# Design review: a nanobody against a Pam3 plug gp18 domain-containing protein

## The starting interface

The starting design was a nanobody (VHH) that set all three CDR loops against its target, a cyanophage baseplate Pam3 plug gp18 domain-containing protein from Enterobacterales. Structures and effects on binding were both assessed by computer modelling, without measurement.

Target sequence, possibly a single domain: MIVINLADHNDFITEVLLDGQVYFLHFGWNSEWRQWEMGIENTRNERIIAGVPVNPFTDILGAYRRLAIPQGAFIVLLENGDTLGRQSFVTGLASLIYLTAEELDNANGNLVQALLRD

Starting nanobody: QVQLVESGGGLVQPGRSLRLSCAASGYTGSPFLMAWYRQAPGKQRELVASILRIGLASYADSVKGRFTISRDNGKNTVYLQMNSLKPEDTAVYYCNVRQRAYWGQGTQVTVSS

This is the structural model for those sequences.
């Protein structure tokens, strides 16, 4: 798995190497809906996905795997039942991880469910 | 109050092994993510290894094949087995729970002849 570092800004882009390919992850705090939103851009400056709500303990981009995105799982871990707020990543109450496509394949697709049950 | 206590550091010759331990006290339940970081003088703190509560681990490229992270969820303890130590591994090693939330005071590892 990969632990993804997030910036202390309302809007930012972070470069990540996922499953051997470089992507640009876009994060934005939507103050109207009080939620983080995620998008992903390839190295050809194509915005593949934009504005996906970030919910803790879910496979954030799972519904979009038909697109040319990383085939692993993006998951936000949130401690002790707290809600995911504007400051949750900065304070360390939330962590963003990426489970690689290889890790998901090796677990026969049960890895995300096992993580969430625990 | 959560407290993290690292132990197991020391001075060793190149090629030898050390095992670091970090016990988390005051923490309710098992942390989802535990990690080891290190910081050499004049350098930024870097991630060495991390482990999920379910046992999935990941390593920095510089330590793959030499270091092994493990955890005992019943004791809220994370371990770092460091084999084939090199002078470049000289650093203060920090235990971490939840990336930025909780850190220990660190344990010194010095690898020199």
């Amino acid at each position: 798995m990969i632990v993804i570092n997030l910036a202390d800004h309302n809007d930012f882009i972070t470069e990540v190497l996922l499953d051997g390919q470089v992507y640009f992850l876009h994060f934005g705090w939507n103050s109207e809906w009080r939620q983080w939103e995620m998008g992903i851009e390839n190295t050809r400056n194509e915005r593949i996905i934009a504005g996906v709500p970030v919910n803790p303990f879910t496979d954030i981009l799972g519904a979009y795997r038909r697109l040319a995105i990383p085939q692993g799982a993006f998951i936000v871990l949130l401690e002790n039942g707290d809600t995911l707020g504007r400051q949750s990543f900065v304070t360390g109450l939330a962590s963003l991880i990426y489970l690689t496509a290889e890790e998901l394949d090796n677990a026969n697709g049960n890895l995300v469910q096992a993580l969430l049950r625990d | 109050q959560v407290q993290l206590v690292e132990s197991g550091g020391g001075l060793v010759q190149p090629g030898r092994s050390l095992r670091l331990s970090c016990a988390a006290s005051g923490y309710t339940g098992s942390p989802f993510l535990m990690a080891w970081y290190r910081q050499a003088p004049g350098k930024q703190r870097e991630l060495v290894a991390s482990i999920l509560r379910i046992g999935l681990a990941s390593y920095a490229d510089s330590v793959k094949g030499r270091f092994t992270i493990s955890r005992d969820n019943g004791k809220n303890t994370v371990y770092l087995q460091m084999n084939s130590l090199k002078p470049e591994d000289t650093a203060v090693y920090y235990c971490n729970v939840r990336q930025r939330a909780y850190w220990g005071q660190g344990t010194q590892v010095t690898v020199s002849s």

Numbering is sequential along each chain and follows no antibody scheme. Residues belong to the binder unless marked as the target's.

In CDR1, Tyr27 and Phe32 met target Glu79. CDR2 covered a hydrophobic surface formed by target Met1, Ile97, Leu111 and Leu115, while CDR3 lay along target Gly92, Leu93 and Ser95. This design served as the first lead.

## CDR1, CDR2 and the flanking arginines

Variant 1 was p.Arg53Ser + p.Ser58Ile + p.Arg98Thr. Arg53 and Arg98 had formed salt bridges with target Asp118 and Glu79, respectively, and Ser58 had hydrogen-bonded to the backbone of target Met1. Predicted affinity was lower than for the starting design. No reliable pose emerged, so the cost of removing these polar links could only be inferred.

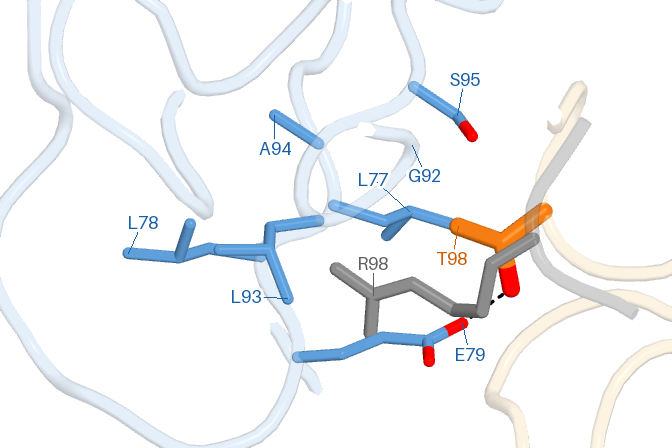
The p.Arg98Thr site, with the old side chain gray, the new one orange, and target residues including Glu79 and Leu93 blue. Here and below, any dashes link polar atoms that lie close in one sampled model; the discussion ignores those that don't recur across predictions.

Variant 2 combined p.Phe32Tyr + p.Leu33Asn + p.Leu52Ile. Phe32 had rested on target Phe57, Leu77 and Glu79, Leu33 on target Val3, and Leu52 on target Met1 and Ile97. The set was predicted to be severely damaging. Its placement was uncertain, but polar asparagine and β-branched isoleucine may have fitted these hydrophobic sites poorly.

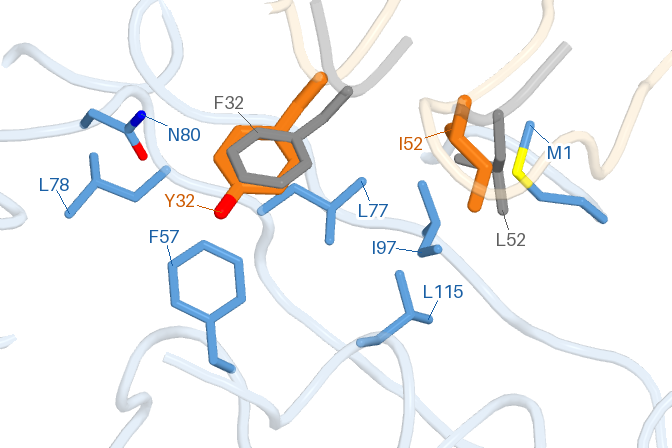
Edits p.Phe32Tyr + p.Leu52Ile beside target Met1, Phe57, Leu77 and Ile97.

In variant 3, p.Leu33Ile + p.Ile54Val + p.Leu56Asp, Leu33 had touched target Val3; Ile54, target Leu111, Leu115 and Asp118; and Leu56, target Met1 and Glu103. The change was computed to be strongly unfavorable. The complex could not be modelled with confidence, though repulsion between Asp56 and target Glu103 was a possible cause.

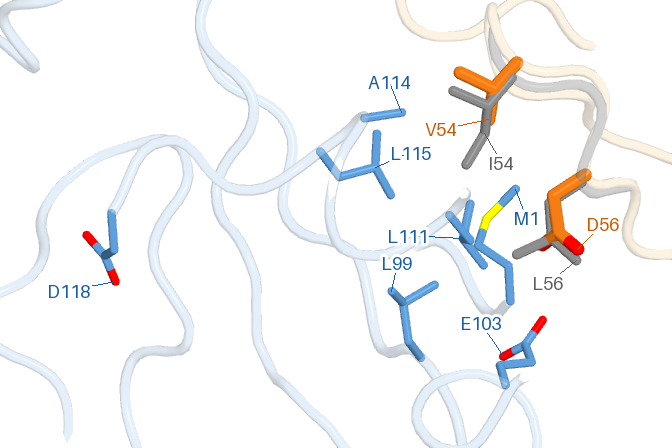
Edits p.Ile54Val + p.Leu56Asp with target Glu103, Leu111 and Leu115.

Variant 4 carried p.Phe32His + p.Ser50Trp + p.Leu56Ser + p.Arg100Ile. Phe32 and Leu56 had packed as above, Ser50 had grazed target Met1 and Val3, and Arg100 had hydrogen-bonded to the backbone of target Leu6. Predicted affinity was far lower. Without a dependable structure, lost packing could not be separated from possible crowding by tryptophan.

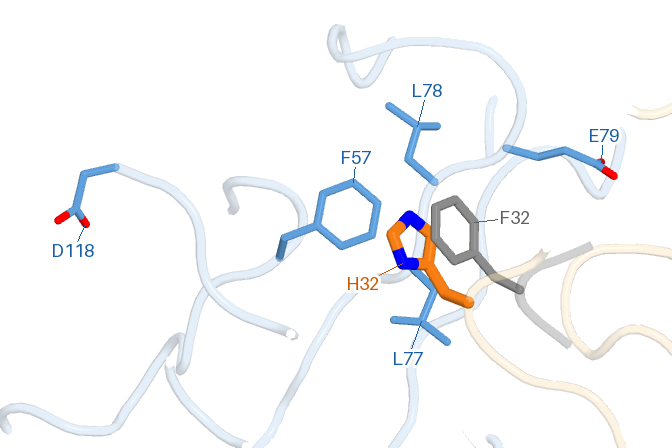
The p.Phe32His edit near target Phe57, Leu77 and Glu79.

Variant 5, p.Leu52Ser + p.Leu56Met + p.Ala57Gly, altered residues around target Met1, which both leucines had pressed against and Ala57 had brushed. It was computed to be unfavorable. The binding mode was unresolved; serine may have supplied too little nonpolar surface, and glycine may have loosened the loop.

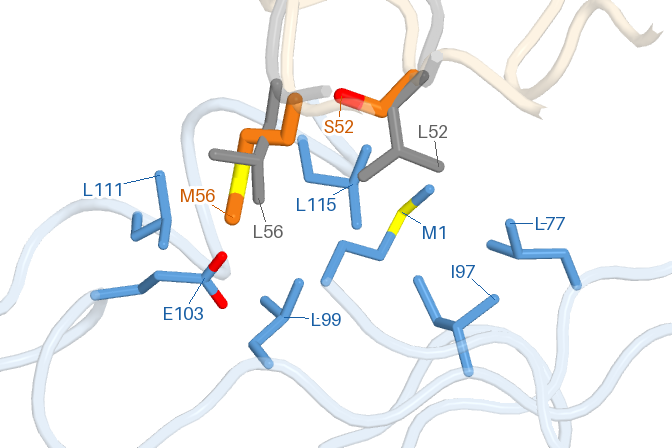
Edits p.Leu52Ser + p.Leu56Met alongside target Met1, Ile97 and Glu103.

Variant 6 was p.Ser30Thr + p.Phe32Lys. Ser30 had lacked a persistent contact, while Phe32 had lain against target Phe57, Leu77 and Glu79. Predicted affinity was far higher, and this became the current lead.

Lys32 packed along target Leu77, Leu78 and Glu79, hydrogen-bonded to the backbone of target Leu78, and bonded through its own backbone to target Glu79, which Thr30 only skimmed. Gln99 gained a hydrogen bond to target Ser95, while Ala101 left target Gly92. Lysine probably suited this mixed surface by pairing a hydrocarbon stem with a polar tip, although neither edit was tested alone.

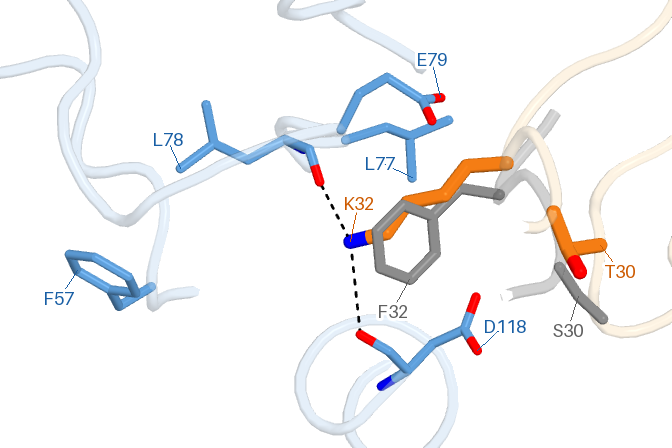
Edits p.Ser30Thr + p.Phe32Lys with target Leu77, Leu78 and Glu79.

## The surface around target Met1 and Ile97

Variant 7 introduced p.Ser50Ala + p.Leu52Phe. In the current lead, Ser50 had lightly touched target Met1 and Val3, and Leu52 had sat among target Met1, Ile97 and Leu115. The pair was predicted to be highly damaging. Ala50 held no stable contact, and Phe52 additionally reached target Leu77. However, Leu56 parted from target Glu103, and Gln99 lost its bond to target Ser95. The larger ring may have displaced the binder.

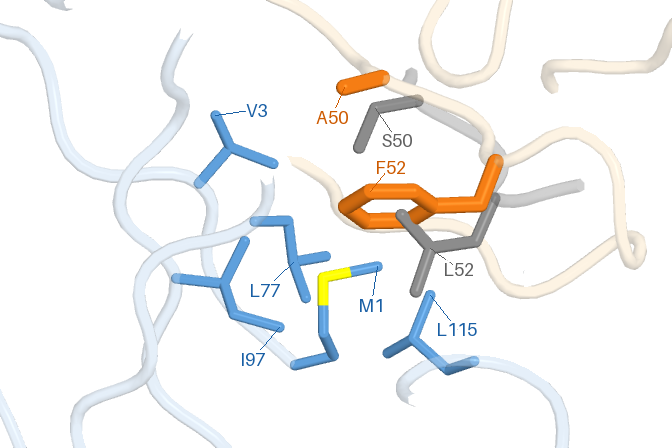
Edits p.Ser50Ala + p.Leu52Phe near target Met1, Val3, Leu77 and Ile97.

Variant 8, p.Leu52Phe + p.Arg100Trp, replaced the same leucine and an arginine that had contacted target Val90 and the backbone of target Leu6. Predicted affinity was much lower. Phe52 exchanged target Met1 for target Leu77 and Leu99, Trp100 found no lasting partner, and Leu56 lost its packing. The rearrangement again suggested that an aromatic ring at 52 disturbed the surrounding fit.

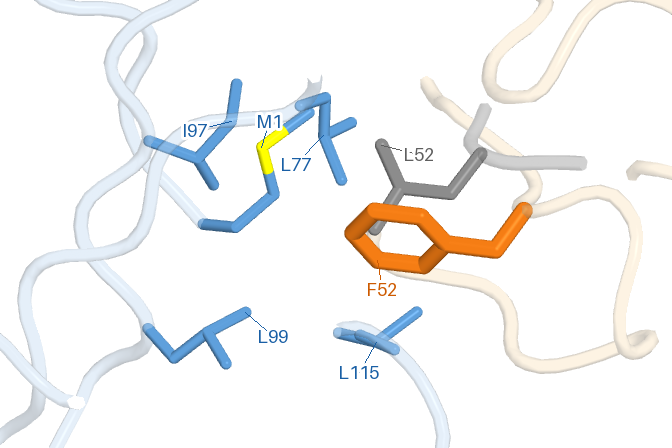
The p.Leu52Phe edit among target Met1, Leu77, Ile97 and Leu99.

## CDR2 at the C-terminal helix and CDR3 near target Ser95

Variant 9 comprised p.Ser50Arg + p.Arg53Tyr + p.Arg98Gly + p.Arg100Gly. Ser50 had made only glancing contacts, and Arg53 a salt bridge with target Asp118. Arg98 had engaged target Glu79, Gly92 and Leu93, and Arg100 target Leu6 and Val90. Computed to be favorable, the combination became the current lead.

Arg50 packed against target Val3. Tyr53 lay on target Leu115 and Asp118, hydrogen-bonding to the leucine's backbone. Tyr27 gained target Asn80, and Lys32 traded target Leu78 for target Phe57. The glycines made little contact but may have let CDR3 settle more easily. No single edit could be credited.

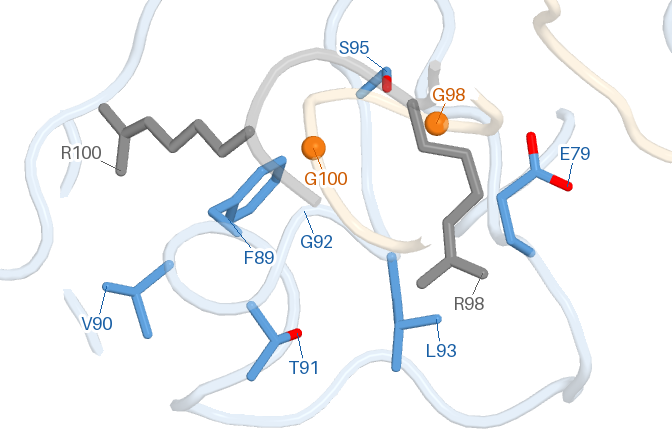
Edits p.Arg98Gly + p.Arg100Gly beside target Glu79, Thr91 and Gly92.

Variant 10 was p.Tyr27Leu + p.Leu52Lys + p.Ile54Asp + p.Ser58Arg. Tyr27 had hydrogen-bonded to target Glu79 and Asn80. Leu52 had covered target Met1 and Ile97, Ile54 had met target Leu111, Ala114 and Leu115, and Ser58 had brushed target Met1. The edits were computed to be very unfavorable. No trustworthy pose resulted; charges on a hydrophobic surface and loss of the tyrosine hydroxyl were plausible costs.

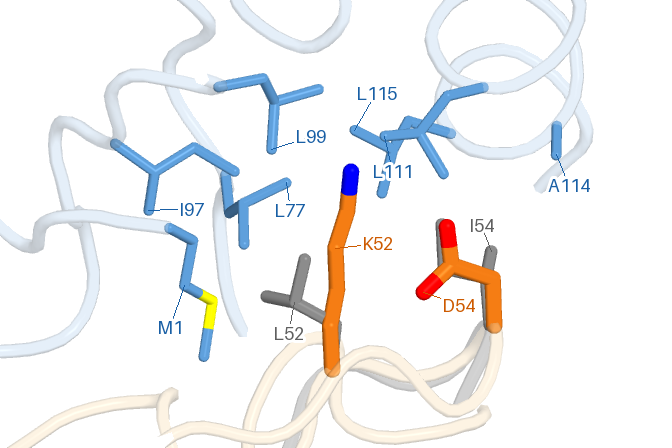
Edits p.Leu52Lys + p.Ile54Asp, overlaid on the earlier design's pose, with target Ile97, Leu111 and Leu115.

Variant 11 brought p.Ile54Lys + p.Leu56Ile + p.Gln99Ser. Ile54 had rested on the same helical residues, and Leu56 on target Met1. Gln99 had touched target Val3 and hydrogen-bonded to target Asn5, Gly92 and Ser95. The set was predicted to be advantageous and was carried forward as the current lead.

Lys54 hydrogen-bonded to the backbone of target Ala114, Leu115 and Arg117, despite that arginine's nearby positive charge. Ile56 moved onto target Leu111 and Leu115, and Tyr53 exchanged target Asp118 for target Leu77. Ser99 kept the backbone pairing with target Gly92 and bonded to target Ser95 through both backbone and side chain. Lysine may have capped exposed carbonyls at the helix end while isoleucine took over the hydrophobic packing, though their contributions were not isolated.

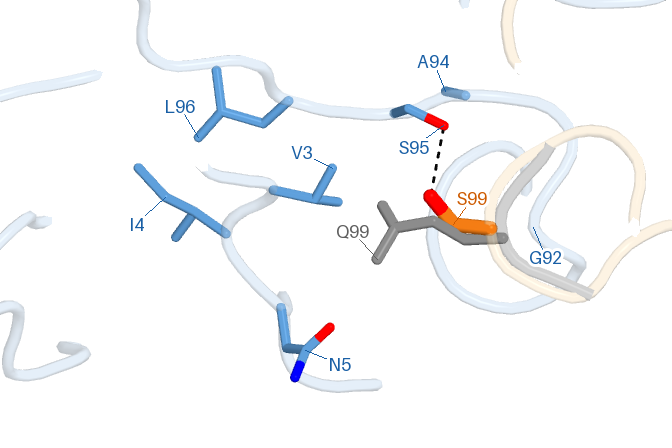
The p.Gln99Ser edit with target Val3, Asn5, Gly92 and Ser95.

## CDR3 and the neighbouring loop contacts

In variant 12, p.Leu52Arg + p.Tyr102His, Leu52 had contacted target Met1, Ile97 and Leu115, while Tyr102 had hydrogen-bonded to target Asn80 and leaned on target Leu93. Predicted affinity was far lower. The geometry remained uncertain, but burying arginine was probably costly, and histidine may have lacked tyrosine's reach.

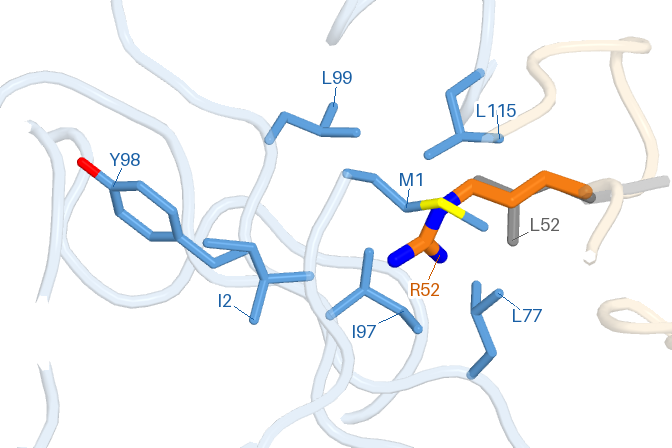
The p.Leu52Arg edit, superimposed on the earlier design's pose, near target Met1, Ile97 and Leu115.

Variant 13, p.Tyr27Leu + p.Pro31Leu + p.Gly98Asp, centred on target Glu79, which Tyr27 had hydrogen-bonded to and Pro31 and Gly98 had grazed. It was predicted to be severely damaging. No convincing arrangement was found. Removing a hydrogen-bond donor while adding an acid near that glutamate could have been responsible.

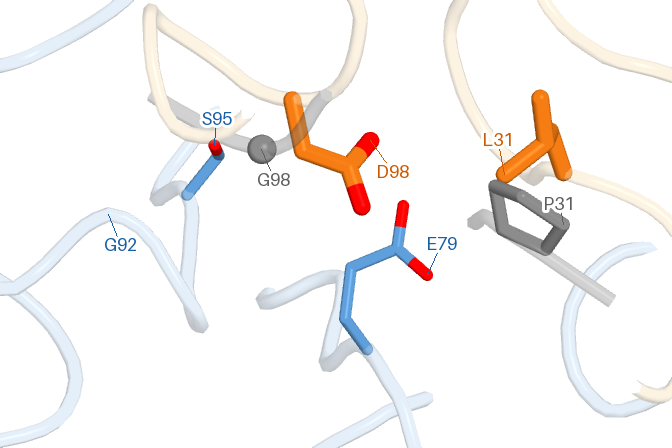
Edits p.Pro31Leu + p.Gly98Asp beside target Glu79, Gly92 and Ser95.

Variant 14 was p.Lys54Glu + p.Ser99Asp. Lys54 had bonded to the backbone at the target's helix end, and Ser99 to target Gly92 and Ser95. Predicted affinity was lower. Glu54 packed on the helix without those hydrogen bonds, and Asp99 retained only its backbone bonds. Carboxylates cannot donate hydrogen bonds, and a new salt bridge between Lys32 and target Asp118 apparently did not compensate.

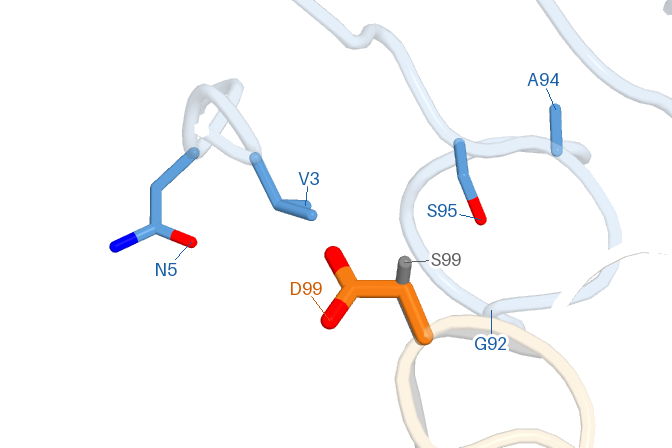
The p.Ser99Asp edit near target Asn5, Gly92 and Ser95.

Variant 15 combined p.Leu52Gly + p.Gly100Val + p.Tyr102Arg. Leu52 had occupied its hydrophobic site, Gly100 had skimmed target Thr91 and Gly92, and Tyr102 had spanned target Asn80 and Leu93. The result was computed to be strongly unfavorable. The binder could not be placed reliably, perhaps because both leucine and tyrosine packing had been removed.

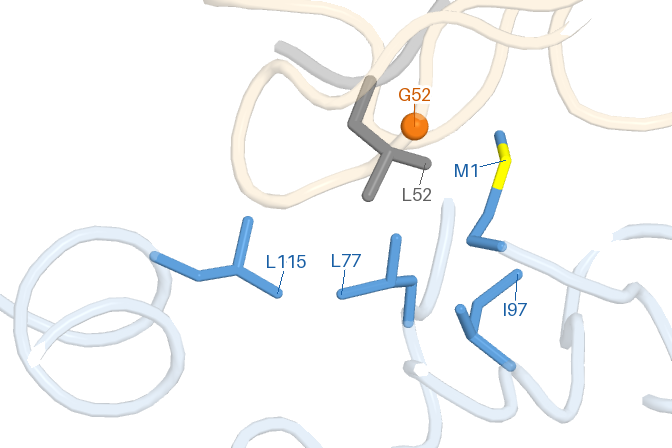
The p.Leu52Gly edit, mapped onto the earlier design's pose, with target Met1, Ile97 and Leu115.

Variant 16 carried p.Arg50Tyr + p.Ile51Lys + p.Ser99Asn + p.Ala101His. Arg50 had packed against target Met1 and Val3, and Ile51 had brushed target Met1. Ser99 had bonded to target Gly92 and Ser95, and Ala101 had touched target Gly92 and Leu93. Predicted affinity was much lower.

Tyr50 preserved the packing, Lys51 had no consistent partner, and His101 added target Thr91. Asn99 gained a bond to target Asn5 but lacked the side-chain bond to target Ser95. Tyr53, Lys54 and Tyr102 also lost contacts. These mixed changes did not clearly explain so large a decline.

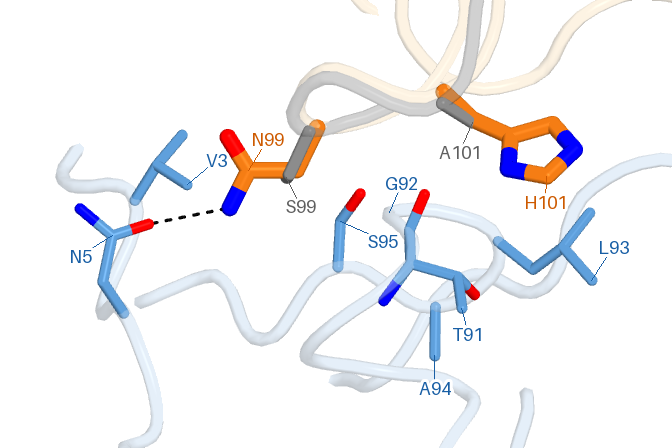
Edits p.Ser99Asn + p.Ala101His alongside target Asn5, Thr91, Gly92 and Ser95.

Variant 17 was p.Pro31His + p.Gly98Asn + p.Ser99Asn. Pro31 and Gly98 had lightly touched target Glu79, and Ser99 had bonded to target Gly92 and Ser95. The edits were predicted to be highly damaging. His31 stayed peripheral, and Asn98 packed against target Glu79 and Gly92. Asn99 reached target Val3 and Asn5 but kept none of serine's hydrogen bonds, and Leu33 lost its backbone bond to target Glu79. Added bulk may have pushed CDR3 out of alignment.

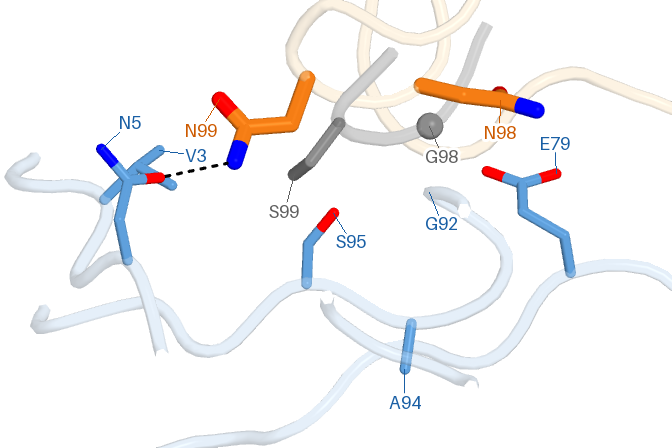
Edits p.Gly98Asn + p.Ser99Asn with target Asn5, Glu79, Gly92 and Ser95.

## The whole interface

Variant 11 was the best design overall, with a confidently modelled interface and far higher predicted affinity than the start. It carried p.Ser30Thr + p.Phe32Lys + p.Ser50Arg + p.Arg53Tyr + p.Ile54Lys + p.Leu56Ile + p.Arg98Gly + p.Gln99Ser + p.Arg100Gly.

Final nanobody: QVQLVESGGGLVQPGRSLRLSCAASGYTGTPKLMAWYRQAPGKQRELVARILYKGIASYADSVKGRFTISRDNGKNTVYLQMNSLKPEDTAVYYCNVGSGAYWGQGTQVTVSS

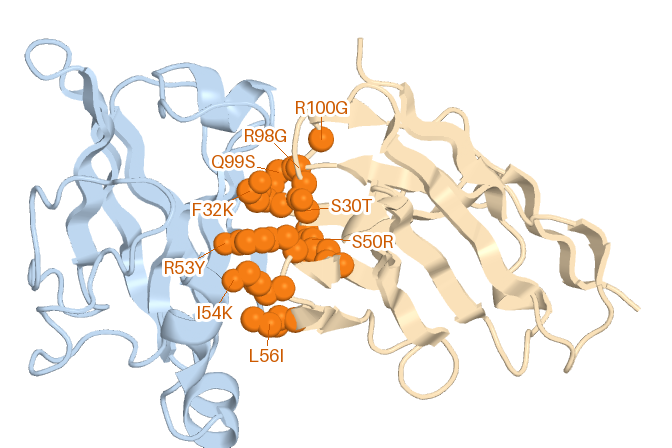
The final complex, with the target pale blue, the binder pale orange, and side chains differing from the start as orange spheres.

Because edits always came in groups, preferences at single positions remained inferences. Around target Leu77 to Asn80, the predictions favored side chains that combine packing surface with a polar tip: Tyr27, Lys32 and Tyr102. On the hydrophobic surface they favored aliphatic Leu52 and Ile56, flanked by Arg50 and Tyr53, with Lys54 donating hydrogen bonds to the helix end. Along target Gly92 to Ser95 they favored small residues: Gly98, a hydrogen-bonding Ser99, Gly100 and Ala101.

The predictions went against every variant that replaced Leu52, Tyr27 or Tyr102, placed an acid at 54, 56, 98 or 99, or restored bulk to the trimmed CDR3. Overall, they favored well-fitted nonpolar packing and hydrogen bonds to the target's backbone over extra bulk or salt bridges.